Student: The target is Fumarase D, and the binder is a nanobody whose residues are numbered straight along the chain shown.
Target sequence: MGNRTKEDELYREMCRVVGKVVLEMRDLGQEPKHIVIAGVLRTALANKRIQRSELEKQAMETVINALVK
Starting design: QVQLQESGGGLVQAGDSLRLSCTTSGSFFLINAMGWFRQAPGEEREFGASINDDGNTNYADSVKGRFTISRDNAKNTVYLQMNSLKAEDTAVYYCAAGPDKDLSSGSKAYYWGQGTQVTVSS

In silico complex, binder last:
């Protein structure tokens, strides 16, 4: 229950994060290359001004790792 | 989507003060600075002030010493305190948000508010 449900939640959050980043990149005139997405997410994680849930932070970290390895 | 809502514009007399507010809503990953531009009738939109996520501020020469930009992170709100207003400050003031840490370079795509009118009578 816990592991599979948490893995499903994490995967859905990862999809939401990637989708949102790509759409923001389109809005702001940036190409959604994988290395740029990873860089955007690293910068966003370092931003202490924005309160993010632990699930969102974990999703962001997981996407970064998936895109750069 | 990122949405920017300005408030605080109005009609004032030269020498008066006004405070503009800009509130962000929605989730975002690419916004690293927020600020204010202004556009007088018949003129190009010009940079006024910006504040980035590191807390660094930047001002156009025409407003230095009179305008102060600040941020309330708990409310996702950026303020422009406008003191010693002059007739030449009359403009539509636009909130902007974008990925660069310095909005003064001016050529990038930004999220924009709808604008708030500031009119300074002499």

Tutor: Nothing here was measured in an assay: the structures, and every effect on binding, are predicted by a model.

Student: Trial 1 makes one replacement in the first binding loop, CDR1: L to P at position 30. How does it fare?

Tutor: It is predicted to be strongly deleterious, so the starting sequence remains the working design. The binder's L30 sits against V21, E24, M25, L28 and V40 of the target, and its backbone hydrogen-bonds to E24. With P30 the model finds no dependable placement. Proline's rigid ring restricts the backbone, which may not suit a position that bonds through it.

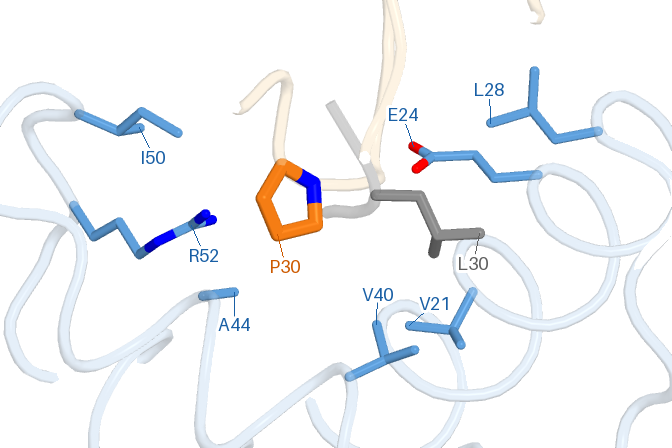
Close-up of L30P laid onto the earlier design's pose, near target residues V21, E24, L28 and V40, with the old side chain gray, the new one orange and the target blue. Dashes in these pictures mark polar contacts in a single prediction; the text counts only contacts that most of the models share.

Student: Trial 2 moves one residue back in CDR1: F to S at position 29.

Tutor: This replacement, too, is predicted to be strongly deleterious. F29 is the most buried-looking contact of the binder, touching V17, K20, V21, E24, L41, R52, E56 and M60 on the target, with a backbone hydrogen bond to E24. S29 leaves no pose to trust. A small polar side chain probably cannot fill the space of a large aromatic one.

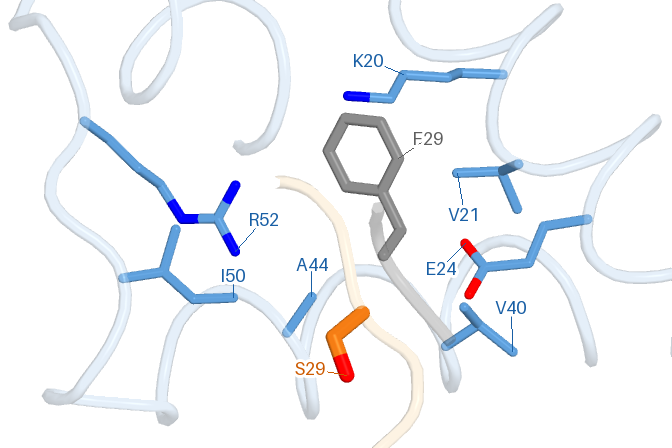
Close-up of F29S, with target residues K20, V21, E24, V40 and R52 drawn.

Student: Trial 3 pairs I to L at position 31, in CDR1, with Y to W at position 110, in the third loop, CDR3.

Tutor: Together they are predicted to be strongly deleterious. Both original residues touch the target only lightly, I31 at L28, N47 and R49, and Y110 at L28. The variant's placement is unreliable, so the contacts do not explain the result, and the trial cannot say which replacement matters more.

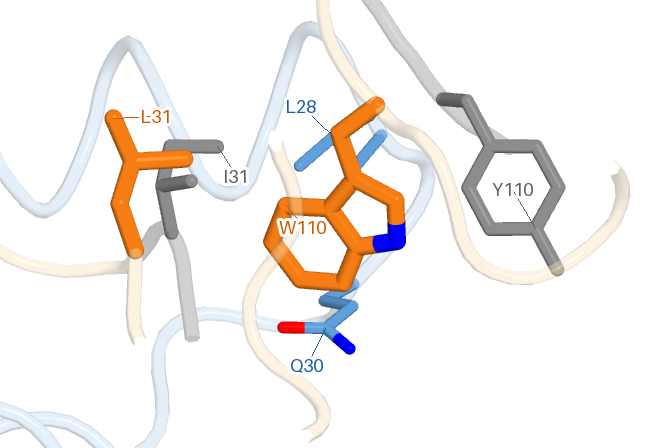
Close-up of Y110W and I31L, with target residues L28 and Q30 drawn.

Student: Trial 4 returns to position 30, with L to H.

Tutor: A strongly deleterious effect is predicted. H30 keeps the backbone bond to the target's E24 and gains a hydrogen bond to Q30, yet it loses contact with V21. The likely reason is polarity: histidine is a poorer match than leucine for a largely greasy pocket, and the new bond does not make up for it.

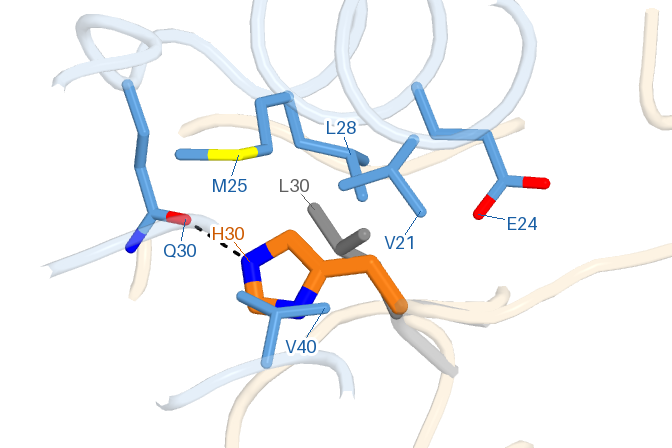
Close-up of L30H, with target residues V21, E24, M25, L28, Q30 and V40 drawn.

Student: Trial 5 goes to CDR3: Y to A at position 111.

Tutor: The model predicts this to be strongly deleterious. Y111 hydrogen-bonds to D27 on the target and lies against D27 and L28. No clear pose emerges for A111, but alanine has neither the ring nor the hydroxyl, so it could not replace those contacts.

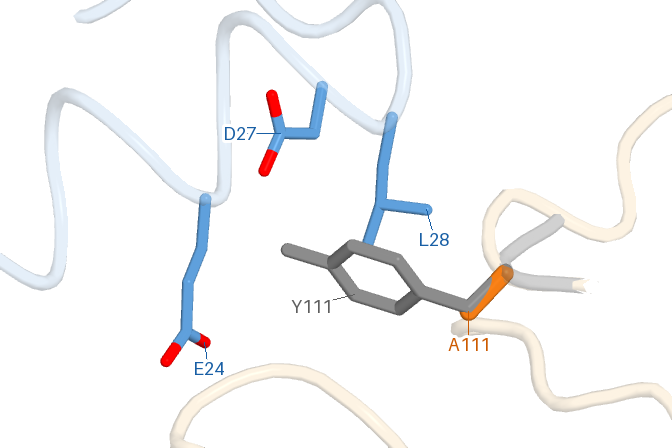
Close-up of Y111A laid onto the earlier design's pose, with target residues E24, D27 and L28 drawn.

Student: Trial 6 is at the end of CDR1: N to S at position 32.

Tutor: It is predicted to be deleterious, though less severely than the trials before it. N32 only brushes the target's T43, and S32 loses even that. Neighbouring L30 also loses its contact with V21, so the shorter side chain may slightly loosen the loop.

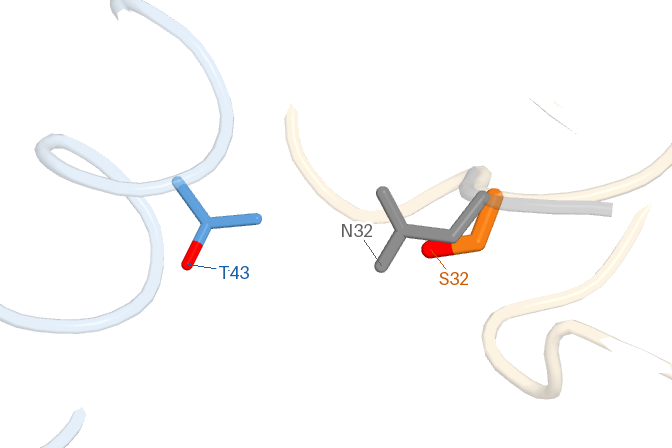
Close-up of N32S, with target residue T43 drawn.

Student: Trial 7 combines F to A at position 29 with Y to D at position 111.

Tutor: The pair is predicted to be strongly deleterious. It removes two aromatic rings, and D111 would bring a negative charge towards the target's D27, which should repel it. The model gives no firm pose, and the two effects cannot be separated here.

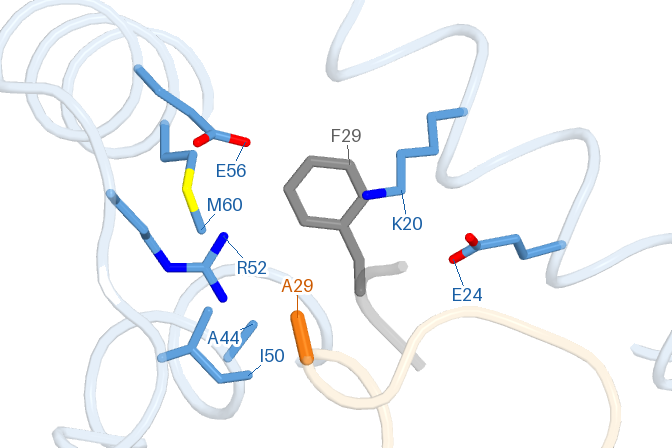
Close-up of F29A, with target residues K20, E24, R52, E56 and M60 drawn.

Student: Trial 8 trims a CDR3 residue: A to G at position 109.

Tutor: This one is predicted to be beneficial, and G109 is carried forward into the working design. A109 rests against the target's L28, while G109 only grazes it. In exchange, the backbone of K108 gains a hydrogen bond to Q30, though that of F28 loses one to R52. Glycine's smaller size and greater flexibility may let CDR3 settle better.

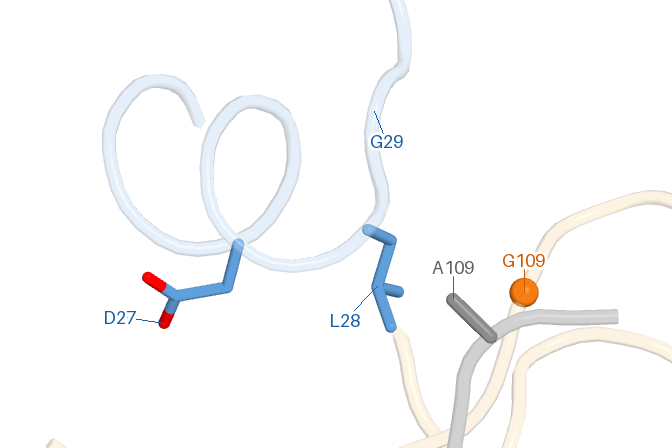
Close-up of A109G, with target residues D27, L28 and G29 drawn.

Student: Trial 9 keeps G109 and changes P to L at position 99, also in CDR3.

Tutor: The replacement is predicted to be deleterious. P99 lies against the target's L28, whereas L99 shifts to Q30, and K108 loses its new backbone bond to Q30. F29 gains contact with E24, but evidently not enough to compensate. A greasy side chain has probably swapped a greasy partner for a polar one.

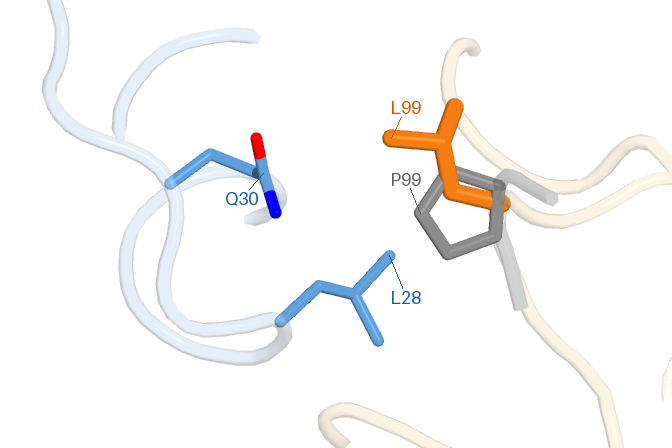
Close-up of P99L, with target residues L28 and Q30 drawn.

Student: Trial 10 makes two replacements in the G109 design: F to R at position 28, in CDR1, and Y to V at position 110, in CDR3.

Tutor: Together they are predicted to be beneficial, and both join the working design. F28 touches the target's K20, E24 and R52 only lightly. R28 forms a salt bridge with E56 and a side-chain hydrogen bond to the backbone of Q51, while its own backbone bonds to E24 and R52. Opposite charges probably outweigh the nearby like charge of R52. V110 still just grazes L28, as Y110 did, so the visible gains lie around R28, but the pair was never split.

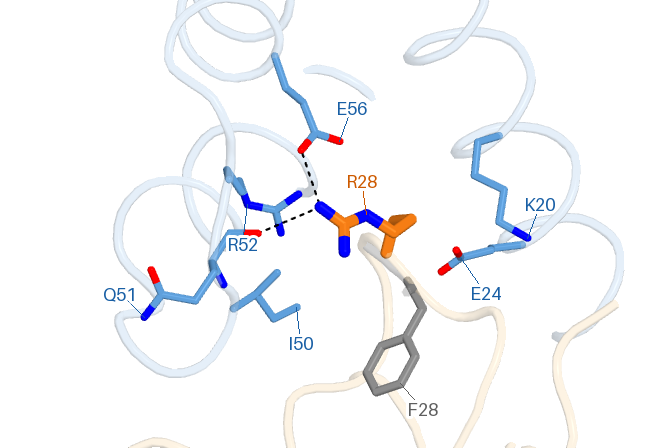
Close-up of F28R, with target residues K20, E24, Q51, R52 and E56 drawn.

Student: Trial 11 tests S to N at position 27 with V to I at position 110.

Tutor: They are predicted to be strongly deleterious as a pair. S27 hydrogen-bonds to the target's E24, and N27 merely touches it. The backbone of I31 loses its bond to R49, and Y111 trades its bond to D27 for one to the backbone of E24. I110 makes the same light contact as V110. The bulkier N27 may disturb the loop, but the pairing leaves that open.

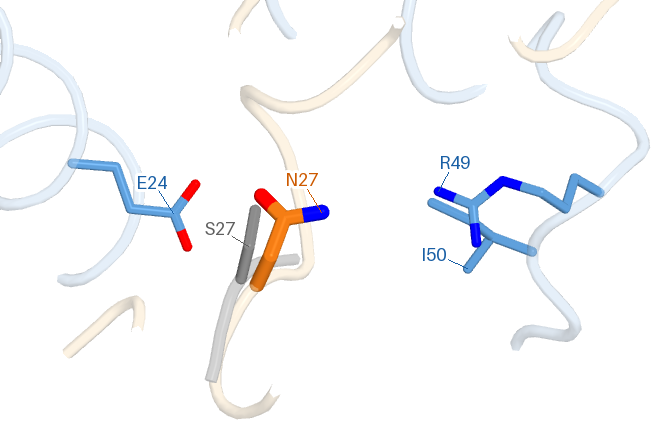
Close-up of S27N, with target residues E24, R49 and I50 drawn.

Student: Trial 12 joins F to L at position 29 with V to E at position 110.

Tutor: Again the prediction is strongly deleterious. Leucine is greasy but smaller than phenylalanine and lacks its ring, so it may underfill the site. E110 would put a charge beside the target's L28. With no trustworthy pose, the blame cannot be divided.

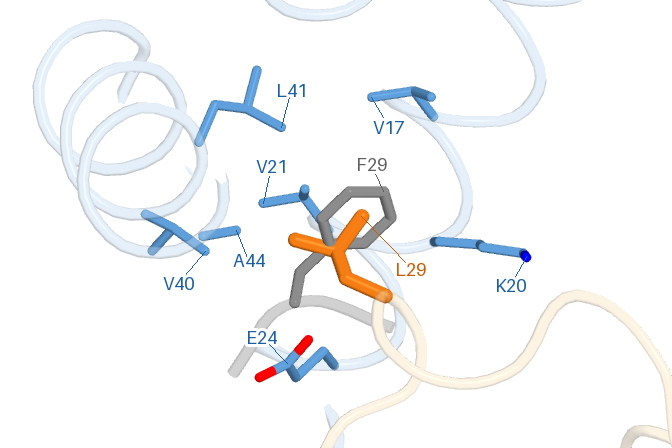
Close-up of F29L, with target residues V17, K20, V21, E24 and L41 drawn.

Student: Trial 13 repeats L to H at position 30, now beside R28, G109 and V110.

Tutor: It is once more predicted to be strongly deleterious. In the working design L30 touches E24, M25, L28 and V40 of the target, and this time the model cannot place H30 convincingly. The new surroundings do not rescue histidine, consistent with a need for a greasy side chain.

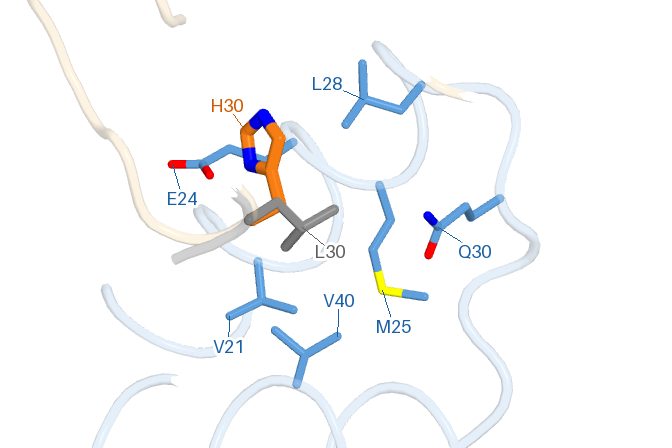
Close-up of L30H laid onto the earlier design's pose, with target residues V21, E24, M25, L28, Q30 and V40 drawn.

Student: Trial 14 tries L to Y at position 30.

Tutor: This is predicted to be deleterious, but less so than histidine. Y30 keeps all of leucine's contacts and adds the target's Q30, so its own contacts do not explain the loss. One possible cost lies nearby: Y111 gives up its bond to D27 for one to the backbone of E24, perhaps because the larger ring crowds it.

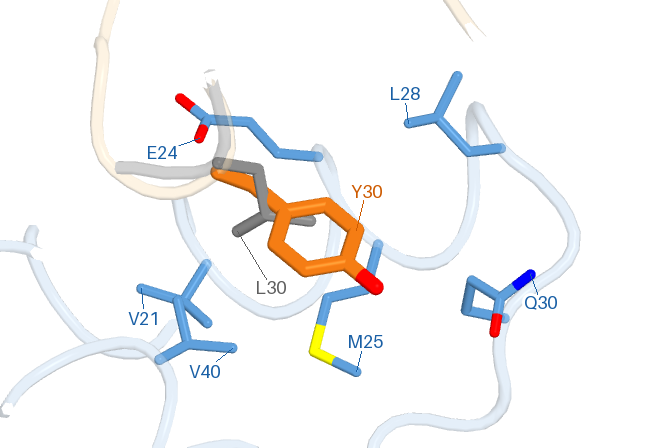
Close-up of L30Y, with target residues V21, E24, M25, L28, Q30 and V40 drawn.

Student: Trial 15 changes two CDR3 residues: P to S at position 99 and Y to H at position 111.

Tutor: A strongly deleterious effect is predicted for the pair. S99 loses steady contact with the target, and H111 keeps L28 but loses D27 entirely. Small, polar serine is a weak partner for L28, though the share of each replacement is unknown.

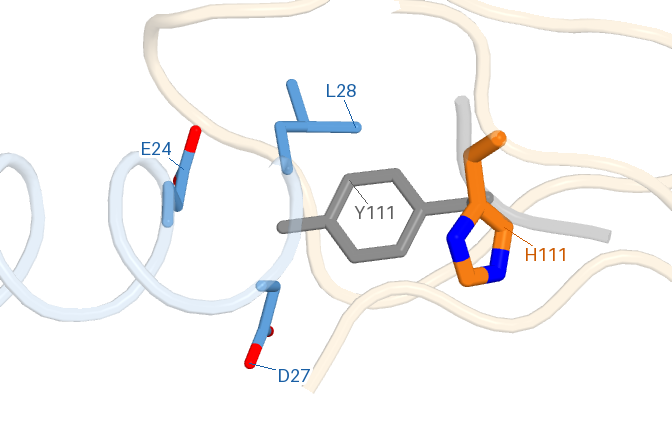
Close-up of Y111H, with target residues E24, D27 and L28 drawn.

Student: Trial 16 combines S to T at position 27 with Y to R at position 111.

Tutor: The two are predicted to be strongly deleterious. T27 preserves the hydrogen bond to the target's E24, so the visible damage is at R111, which loses D27 and only skims L28. Arginine's charge is opposite to D27's, yet no contact forms between them. Charge alone does not seem to replace the tyrosine.

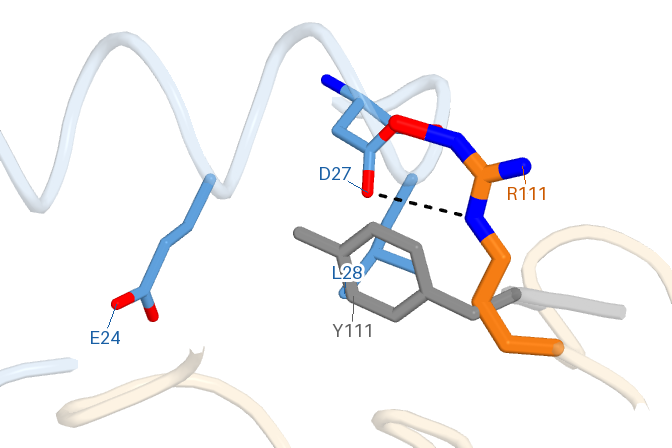
Close-up of Y111R, with target residues E24, D27 and L28 drawn.

Student: Trial 17 puts K in place of L at position 30.

Tutor: That is predicted to be strongly deleterious. The model offers no settled pose for K30. Burying lysine's positive charge among the target's M25, L28 and V40 is probably costly.

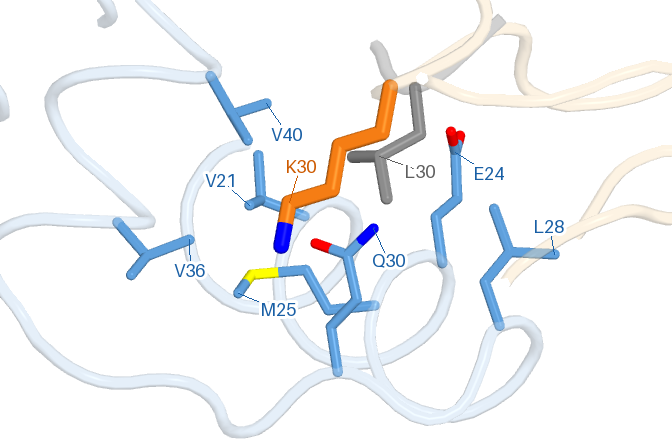
Close-up of L30K laid onto the earlier design's pose, with target residues V21, E24, M25, L28, V36 and V40 drawn.

Student: Trial 18 changes R to I at position 28 and D to T at position 53, in the second loop, CDR2.

Tutor: Jointly they are predicted to be strongly deleterious. I28 loses the salt bridge with the target's E56 and the bond to Q51. T53 still hydrogen-bonds to N47 but loses the salt bridge D53 makes with R49. Neither uncharged side chain can form a salt bridge, which probably matters, though the trial cannot weigh one loss against the other.

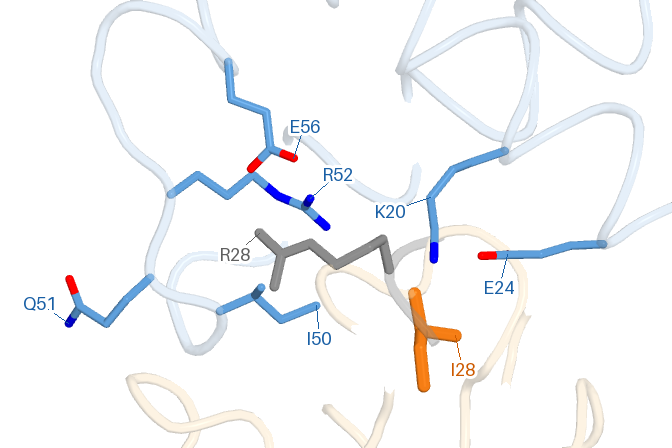
Close-up of R28I, with target residues K20, E24, Q51, R52 and E56 drawn.

Student: Which design stands at the end?

Tutor: The one with F28R, A109G and Y110V. Taken together, these are predicted to be strongly beneficial relative to the start.
Final design: QVQLQESGGGLVQAGDSLRLSCTTSGSRFLINAMGWFRQAPGEEREFGASINDDGNTNYADSVKGRFTISRDNAKNTVYLQMNSLKAEDTAVYYCAAGPDKDLSSGSKGVYWGQGTQVTVSS

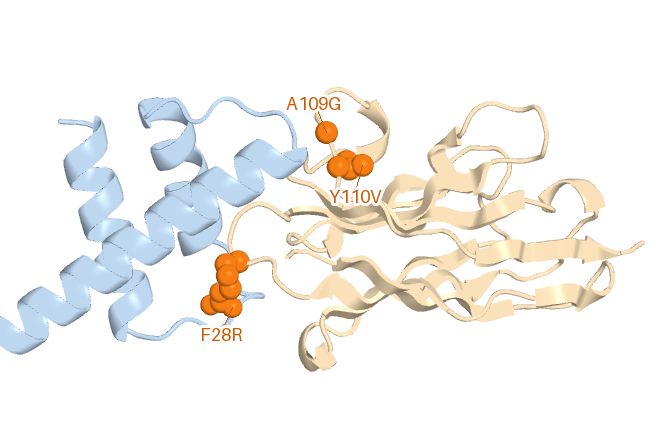
The whole final complex, target pale blue and binder pale orange, with the side chains that differ from the start as orange spheres.

Student: So what does this target want from a binder?

Tutor: The predictions favor a greasy centre with polar and charged contacts around it. Position 29 calls for a large aromatic side chain: serine fails alone, and alanine and leucine fail in pairs. Position 30 favors leucine; avoid proline, histidine and lysine, and expect tyrosine to cost something too.

In CDR3, keep tyrosine at 111 for D27 and L28. Alanine fails there alone, while aspartate, histidine and arginine fail in company. Proline suits 99 better than leucine, glycine suits 109 better than alanine, and 110 tolerates a small greasy valine.

At the rim, arginine at 28 looks useful for reaching E56, and aspartate at 53 for pairing with R49, though both were tested only alongside other changes. Keep asparagine at 32, and at 27 keep the small serine that bonds to E24. Above all, avoid shrinking the ring at 29 or placing polar or charged groups at 30.